# Designing an antibody Fv against a Nocardia prevent-host-death family protein

Target sequence: MHFEEFRAVGALDEEIAADLADVASRYGSYVTISCHGRTVHALVLPMCWDVLQIRAGDLVTVITERGHRPSNDEDRRALQDFVDSFHRLTTPRRAVALQ

Starting Fv, numbered sequentially along each chain: VH: QVQLVQSGAEVKKPGSSVKVSCKASGYTFGDYFLHWVRQAPGQGLEWIGYIYAEYDLIEYNQKFKDKATITADESTNTAYMELSSLRSEDTAVYYCARAYGGLDYWGQGTLVTVSS VL: DIQMTQSPSTLSASVGDRVTITCSASSSVTFVHWYQQKPGKAPKLLIYTTNNLQSGVPARFSGSGSGTEFTLTISSLQPDDFATYYCHQSRPKTSTFGQGTKVEVK

This is the structural model for those sequences.
């Protein structure tokens, strides 16, 4: 089991949620994402992303744990890829450039 | 070990209602979407709606919005679907199914027959 | 709201044939799932999120596609594969099955 906790750069929408679910689908690991005391599975995030109410500055936790596959390194790679994709997909290009 | 067990077959008269149960075991019931799907004799699969009990998210196919009522009892790990104002075209097998990615576990189905 | 149209509706094939079933969406969808159903039984998940093989499903089954066009392929049809196949999409407030494709003995 691996996890990372970070401050969100931006909000989700249905399109970002679908892209994050696609990232998670590449791995056998169970991937869950939490915000405001609410937790959803990444594979169903497109259906319920707005339950999390993620906005810029909110504390987000992502957990990966062994699904049906025995690879220990898979959970770490899944976590890295998901979190990196979250940051990339939620980063406003104009806002980043002004900083 | 995941199992969905549905209530038994029902024979109903037109105009009445029926409540089908779906008892879940082997997983944390409220953490997953649970869908209801029907199949009329010789026909394809038709989505009715879903419930995500943890967050009380309930959605219906517009075709069934005035026909079906989906509820759940987390204390008994049981989902329910009530069909009202039954007509002969409501004769079908009704399934519950858990979603994880796709619909990965299905109940055995409940035949509801509506006839005079 | 989103219609899923399978092609063909019925397919006659022999053991050993390569079988391809297509599913067309009326507008772009992210994922498609595929199910197999035999008479008198509940559907069985084969492929989830377009191209992921469900546990216990033989490797001769595969899925592909994106946008509005998706396919299920059986690389070498076996006697156990004569069945009806359904594609399926889900979005908030809409979940749609295709009309089904019956694969039957030639």
């Amino acid at each position: 089991m691996h996890f990372e906790e970070f401050r969100a750069v931006g909000a989700l929408d249905e399109e970002i949620a679908a892209d994050l679910a696609d990232v998670a689908s590449r791995y056998g690991s169970y991937v869950t994402i939490s915000c405001h005391g609410r937790t959803v599975h990444a594979l169903v995030l497109p259906m319920c992303w707005d339950v999390l109410q993620i906005r810029a500055g909110d504390l987000v936790t992502v957990i990966t744990e062994r699904g049906h596959r025995p690879s220990n390194d898979e959970d770490r790679r899944a976590l890295q890829d998901f979190v990196d994709s979250f940051h990339r997909l939620t980063t406003p290009r104009r806002a980043v450039a002004l900083q | 070990q995941v199992q969905l067990v549905q209530s038994g077959a029902e024979v109903k008269k037109p105009g009445s209602s029926v409540k089908v149960s779906c008892k879940a075991s082997g997983y944390t019931f409220g953490d997953y979407f649970l869908h209801w799907v029907r199949q009329a004799p010789g026909q394809g699969l038709e989505w009715i709606g879903y419930i995500y009990a943890e967050y009380d998210l309930i959605e219906y196919n517009q075709k069934f919005k005035d026909k079906a009522t989906i509820t759940a009892d987390e204390s008994t790990n049981t989902a329910y679907m009530e069909l009202s104002s039954l007509r002969s075209e409501d004769t079908a097998v009704y399934y519950c199914a858990r979603a994880y990615g796709g619909l990965d576990y299905w109940g055995q189905g409940t035949l509801v027959t509506v006839s005079s | 709201d989103i219609q899923m149209t399978q092609s063909p509706s019925t397919l006659s094939a022999s053991v050993g044939d390569r079988v391809t079933i297509t599913c067309s969406a009326s507008s772009s969808v992210t994922f498609v799932h595929w199910y197999q159903q035999k008479p008198g039984k509940a559907p069985k998940l084969l492929i989830y999120t377009t191209n992921n093989l469900q546990s216990g499903v033989p490797a001769r089954f595969s899925g592909s596609g994106s946008g509005t066009e998706f396919t299920l392929t059986i690389s070498s049809l076996q006697p156990d594969d004569f069945a009806t196949y359904y594609c399926h999409q889900s979005r908030p407030k809409t979940s749609t099955f295709g009309q089904g494709t019956k694969v039957e003995v030639k």

All structures and binding effects here are computed estimates that still need experimental confirmation.

## Round 1: VH Tyr100Phe

What does VH Tyr100Phe do to binding?

Prediction: It greatly impairs binding.

In CDR-H3, Tyr100 rests against the target's Tyr30, His41 and Leu43. Phenylalanine keeps the ring and drops only the hydroxyl, yet the variant cannot be placed reliably on the target. The old contacts do not explain so large an effect. The starting design remains the running best.

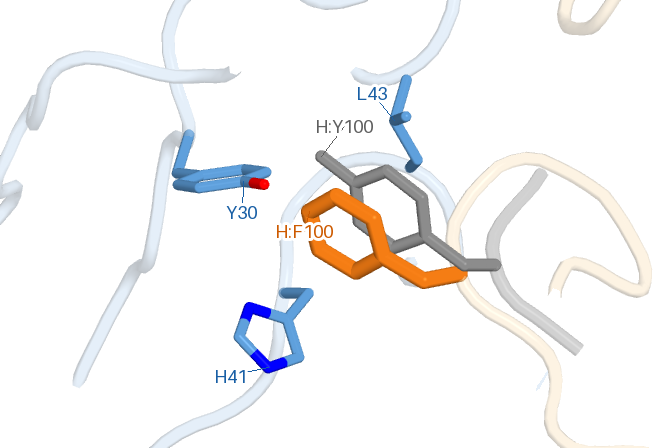
VH Tyr100Phe beside target Tyr30, His41 and Leu43, with the old side chain gray, the new one orange and target residues blue. These views use one predicted model apiece and draw its polar contacts as dashes; the description keeps to bonds found in a majority of the models.

## Round 2: VH Phe33Tyr + VL Phe31Trp

Does this variant bind less well than the running best?

Prediction: Yes, far less well.

VH Phe33, in CDR-H1, covers a hydrophobic target patch formed by Val44, Met47 and Cys48. VL Phe31, in CDR-L1, lies against the target helix at Ala21 and Asp22. With both enlarged, no dependable complex emerges. Crowding is plausible, but neither replacement can be singled out, and both are dropped.

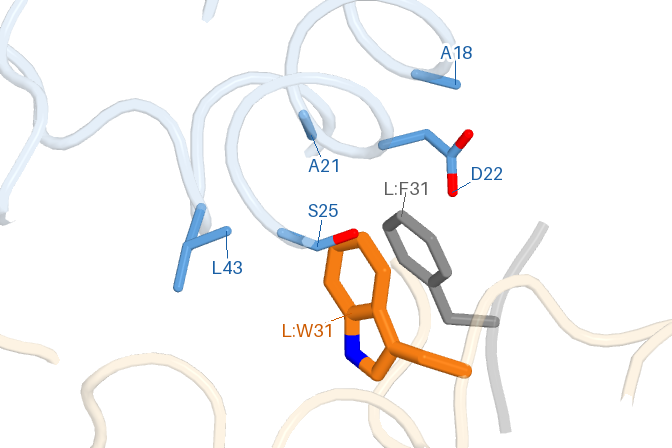
VL Phe31Trp with target Ala18, Ala21, Asp22, Ser25 and Leu43.

## Round 3: VH Phe33Ser

True or false: VH Phe33Ser changes binding very little.

Prediction: False; binding deteriorates sharply.

The binder's position becomes uncertain, and the replacement is discarded. Small, polar serine probably cannot cover the target's Val44, Met47 and Cys48 as the ring does, which suggests this patch needs a nonpolar partner.

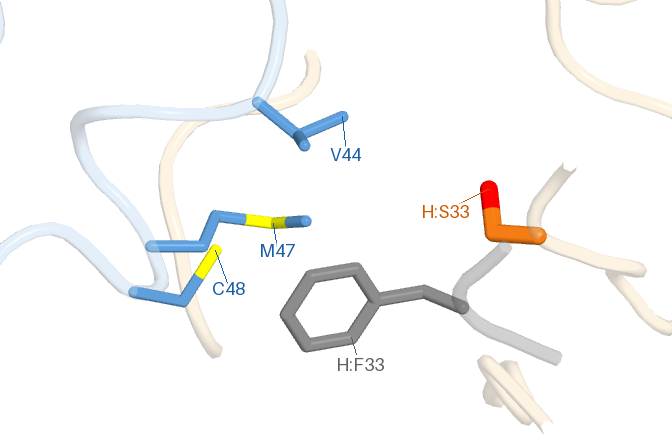
VH Phe33Ser with target Val44, Met47 and Cys48.

## Round 4: VL Arg91Asn

Does VL Arg91Asn improve or worsen binding?

Prediction: It improves binding.

Arg91, in CDR-L3, forms a salt bridge with target Glu14, whereas asparagine only grazes target Pro46. Nearby, VL Pro92 loses contact with target Met47, and VL Lys93 gains a salt bridge to target Asp50. The shorter side chain may let the loop settle differently, trading one charge pair for another. This variant becomes the running best.

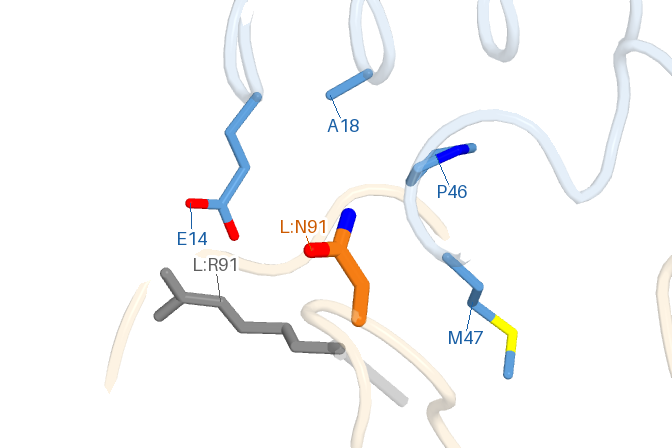
VL Arg91Asn with target Glu14, Ala18, Pro46 and Met47.

## Round 5: VH Phe33Tyr + VH Tyr55His

How does this pair affect binding?

Prediction: It weakens binding severely.

Tyr55, in CDR-H2, leans on target Arg38 and Val51 and hydrogen-bonds to the backbone of target Thr39. Histidine is shorter and more polar, while tyrosine at VH 33 brings a hydroxyl to the hydrophobic patch. The variant finds no trustworthy placement and is dropped. Phe33Tyr is shared with Round 2, making it a suspect, though it is not tested alone.

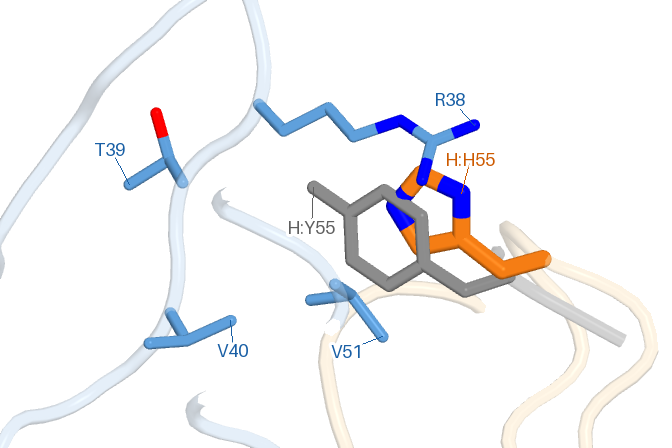
VH Tyr55His, laid onto the earlier design's pose, with target Arg38, Thr39, Val40 and Val51.

## Round 6: VH Gly101Trp

Is binding weaker with VH Gly101Trp than with the running best?

Prediction: Yes, much weaker.

Gly101, in CDR-H3, just brushes target Leu43. With tryptophan there, the complex cannot be modelled with confidence. The loop may lack room for a large ring, or may need glycine's backbone flexibility. Glycine stays.

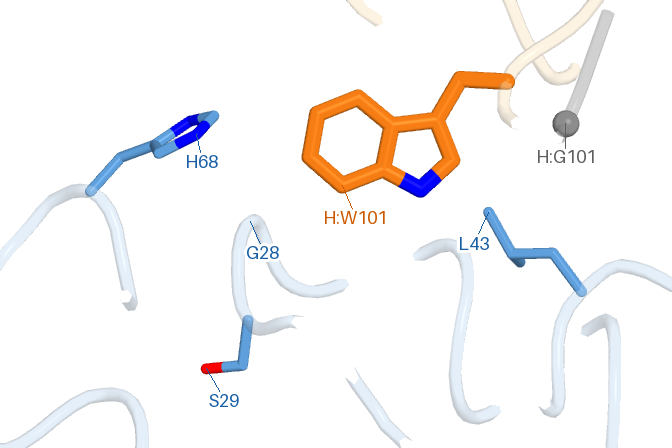
VH Gly101Trp with target Gly28, Ser29, Leu43 and His68.

## Round 7: VL Pro92Lys + VL Thr94Arg

True or false: this pair makes little difference to binding.

Prediction: False; binding improves.

In CDR-L3, Pro92 sits against target Glu14. Lysine preserves that contact and adds a salt bridge to the same glutamate. Neither threonine nor arginine at VL 94 touches the target consistently. Extra positive charge plausibly suits this acidic region, although the two contributions cannot be separated. Both replacements join the running best.

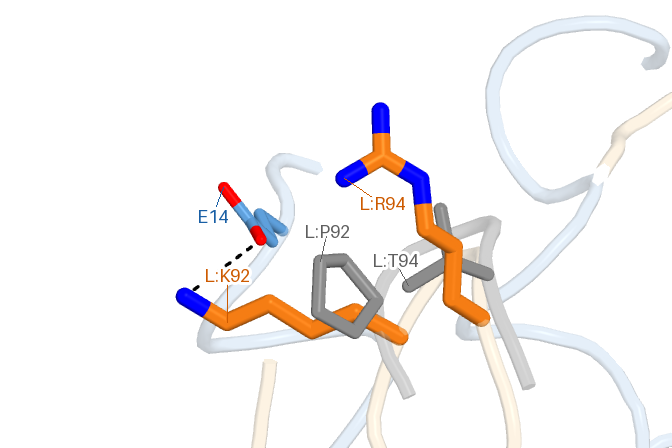
VL Pro92Lys + VL Thr94Arg with target Glu14.

## Round 8: VL Asn52Lys + VL Asn91Arg

Do these replacements strengthen or weaken binding?

Prediction: Neither; they look neutral.

In CDR-L2, lysine keeps Asn52's hydrogen bond to the backbone of target Ser25 and also reaches target Tyr27. At VL 91, a faint contact with target Pro46 gives way to salt bridges with target Glu14 and Glu15 and contact with Ala18. The cost of stripping water from charged groups may offset these additions, or the replacements may cancel out. Neither is kept.

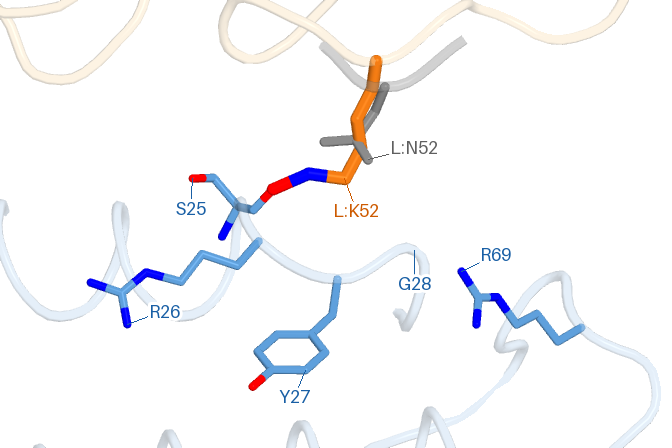
VL Asn52Lys with target Ser25, Arg26, Tyr27, Gly28 and Arg69.

## Round 9: VH Phe33Lys + VL Ser90Lys

What happens to binding with these two lysines?

Prediction: It is greatly impaired.

VH Phe33 and VL Ser90, in CDR-L3, both touch target Met47. The lysine variant has no reliable binding position and is set aside. Burying charge against a hydrophobic patch is a likely cause, though either lysine or both could be responsible.

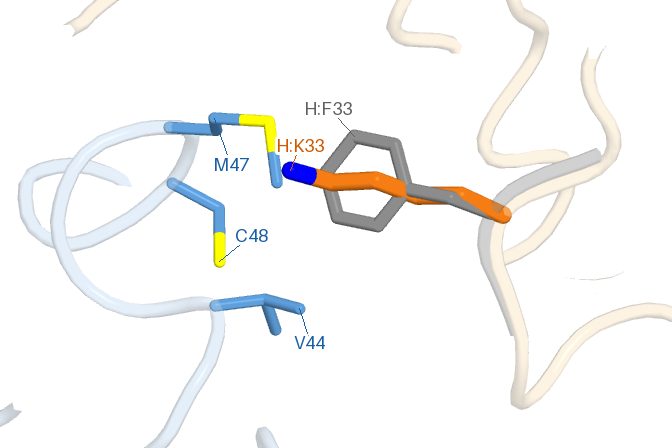
VH Phe33Lys, laid onto the earlier design's pose, with target Val44, Met47 and Cys48.

## Round 10: VH Phe33Leu

Does the VH Phe33Leu variant bind less well than the running best?

Prediction: No, it binds better.

Leucine still covers target Val44 and Met47 but gives up Cys48. Around it, VH His35 comes against Met47, while VH Tyr50 and VH Tyr52 gain hydrogen bonds to the target backbone at Met47 and Thr39, respectively. VL Phe31 loses contact with target Ser25.

Unlike serine, leucine keeps the site hydrophobic, and being smaller than phenylalanine, it may let its neighbours approach more closely. This is the new running best.

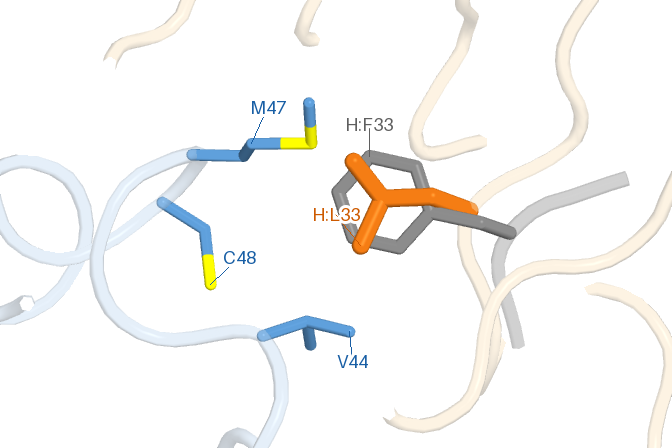
VH Phe33Leu with target Val44, Met47 and Cys48.

## Round 11: VH Tyr50Met

True or false: VH Tyr50Met leaves binding much as it is.

Prediction: True.

Methionine in CDR-H2 maintains tyrosine's contact with target Met47 but loses the hydrogen bond to its backbone. That bond appears dispensable when a nonpolar side chain fills the space. The running best keeps tyrosine.

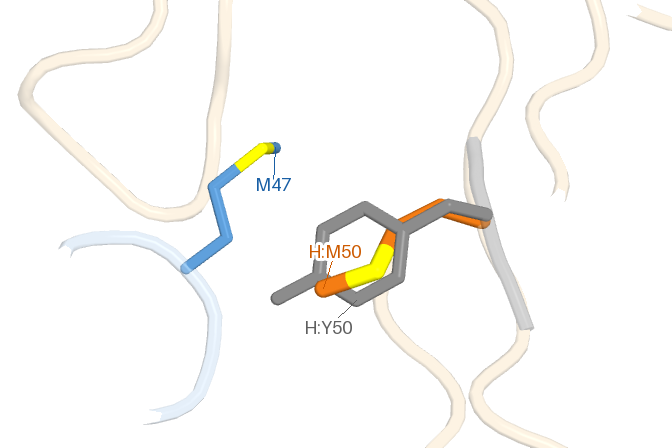
VH Tyr50Met with target Met47.

## Round 12: VH Asp31Tyr + VH Tyr55Pro

Is binding better or worse with this pair?

Prediction: Far worse.

At VH 31, in CDR-H1, aspartate and tyrosine alike only skim target His41. Proline at VH 55 retains target Val51 but loses Arg38 and the Thr39 backbone bond. VL Tyr48 gains contact with target Leu43, while VL Phe31 leaves target Ala18 and VL Thr49 loses its hydrogen bond to target Ser25. Proline may both uncover the target strand and distort CDR-H2, but its effect is not isolated. The pair is dropped.

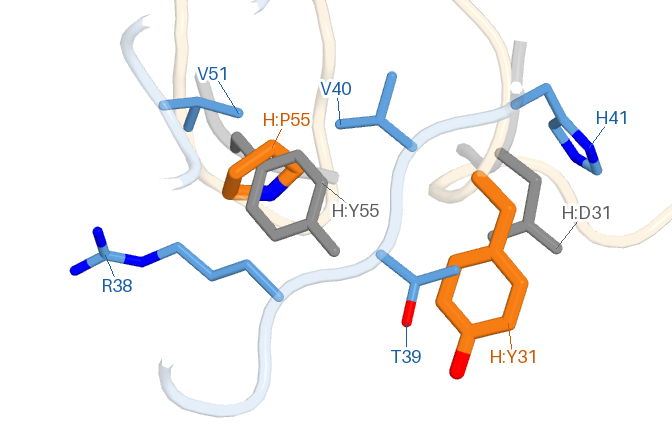
VH Asp31Tyr + VH Tyr55Pro with target Arg38, Thr39, Val40, His41 and Val51.

## Round 13: VH Gly101Val + VL Asn91His

What does this combination do to binding?

Prediction: It impairs binding.

Valine presses on target Leu43, where glycine only brushes Leu43 and Val44. Histidine, like asparagine, grazes target Ala18 and Pro46, but misses Glu14. The VL Phe31 contact with target Ala18 and the VL Thr49 bond to target Ser25 disappear. As in Round 6, bulk at VH 101 may disturb the fit, though histidine could contribute. Neither is retained.

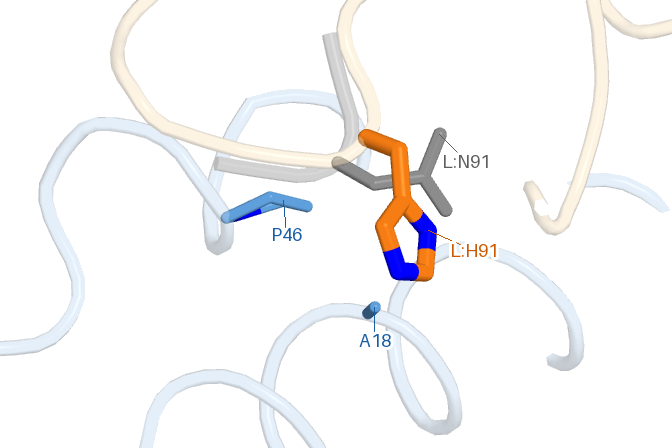
VL Asn91His with target Ala18 and Pro46.

## Round 14: VH Tyr100Phe

Does VH Tyr100Phe bind less well than the current running best?

Prediction: No, about as well.

Phenylalanine meets target Tyr30, His41 and Leu43 just as tyrosine does, although hydrogen bonds from VH Tyr52 to target Thr39 and from VL Thr49 to target Ser25 lapse. The contrast with Round 1 suggests that the hydroxyl is not essential and that the improved interface tolerates change better. Tyrosine stays.

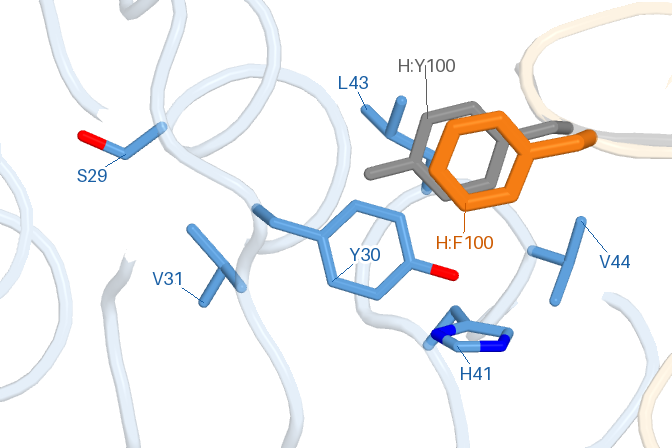
VH Tyr100Phe with target Ser29, Tyr30, Val31, His41, Leu43 and Val44.

## Round 15: VH Tyr55Phe

True or false: VH Tyr55Phe has little effect on binding.

Prediction: True.

Phenylalanine holds on to target Arg38 and Val51 and adds Val40, while the Thr39 backbone loses its hydrogen bonds from both this position and VH Tyr52. Alongside the histidine and proline variants, this suggests a large, nonpolar ring matters more than the hydroxyl. The running best is unchanged.

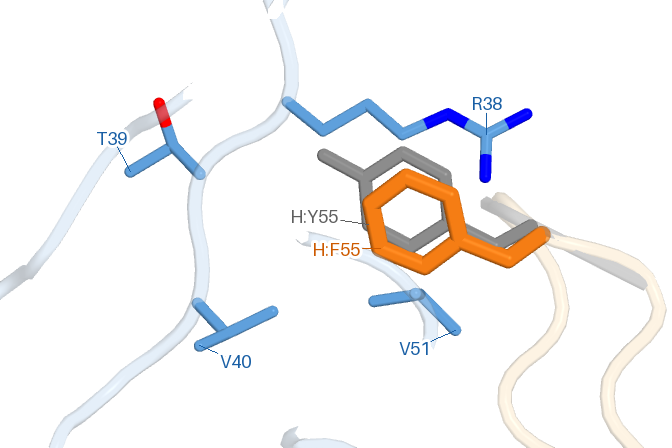
VH Tyr55Phe with target Arg38, Thr39, Val40 and Val51.

## Round 16: VH Tyr50Arg + VL Asn52Arg

Do these arginines improve or worsen binding?

Prediction: They worsen it.

VH Arg50 reproduces tyrosine's contact and backbone bond with target Met47. VL Arg52 exchanges the target Ser25 backbone bond for contact with Tyr27. VL Phe31 shifts from target Ala18 to Ser25, and VL Thr49 reaches target Leu43, but VH Tyr52 and VH Leu57 lose target Val40 and Cys48, respectively. Charge beside Met47 may unsettle CDR-H2, though either arginine could be at fault. Both are discarded.

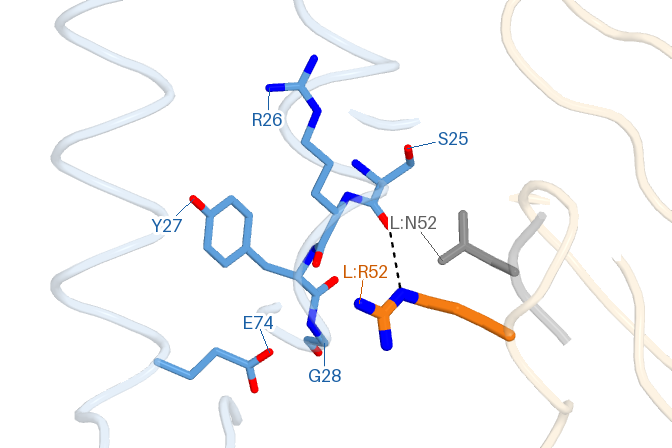
VL Asn52Arg with target Ser25, Arg26, Tyr27, Gly28 and Glu74.

## Round 17: VH Asp31Ser + VL Asn52Thr

How does binding respond to this pair?

Prediction: It is essentially unchanged.

Serine, like aspartate, only skims target His41. Threonine gives up the backbone bond to target Ser25, keeping a light touch, and VL Thr49 also loses its bond there. VL Phe31 moves from target Ala18 to Asp22 and Ser25. Both replaced positions appear tolerant, and the running best stands.

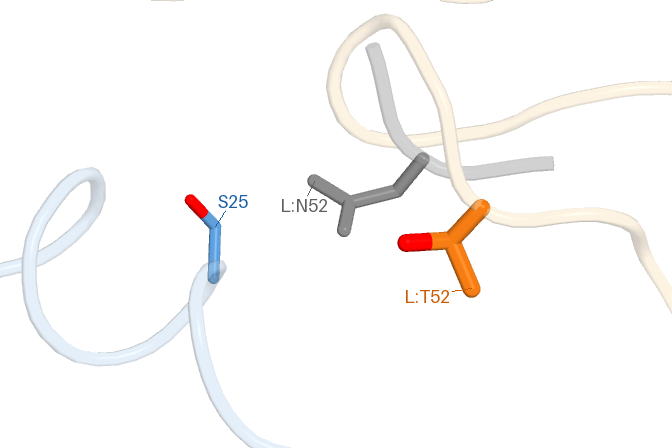
VL Asn52Thr with target Ser25.

## What does this target want from a binder?

The overall best is the Round 10 design, carrying VH Phe33Leu + VL Arg91Asn + VL Pro92Lys + VL Thr94Arg. Its interface is confidently modelled, and it is predicted to bind far better than the start.

Final sequence: VH: QVQLVQSGAEVKKPGSSVKVSCKASGYTFGDYLLHWVRQAPGQGLEWIGYIYAEYDLIEYNQKFKDKATITADESTNTAYMELSSLRSEDTAVYYCARAYGGLDYWGQGTLVTVSS VL: DIQMTQSPSTLSASVGDRVTITCSASSSVTFVHWYQQKPGKAPKLLIYTTNNLQSGVPARFSGSGSGTEFTLTISSLQPDDFATYYCHQSNKKRSTFGQGTKVEVK

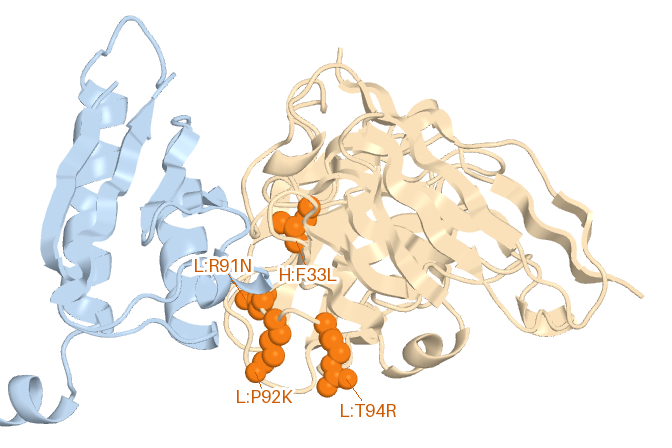
The final complex, with the target pale blue, the binder pale orange and side chains that differ from the start as orange spheres.

Around target Val44 and Met47, the predictions favor a medium-sized hydrophobic residue at VH 33, supported by VH His35, VL Ser90 and tyrosine or methionine at VH 50. They favor aromatic rings at VH 52 and VH 55 along the target's Arg38 to Val40 strand, and at VH 100 against target Tyr30, His41 and Leu43. The hydroxyls at VH 55 and VH 100 each look optional in the final design.

Near the target's acidic residues, they favor asparagine at VL 91 within a positively charged CDR-L3, with Lys92 against target Glu14 and Lys93 paired with target Asp50. VL Thr30 and Phe31 cover the target helix around Ala18.

The predictions argue against serine at VH 33 and bulk at VH 101. Less certainly, because these come only in pairs, they disfavor tyrosine at VH 33, positive charge at VH 33, VH 50 or VL 90, and histidine or proline at VH 55.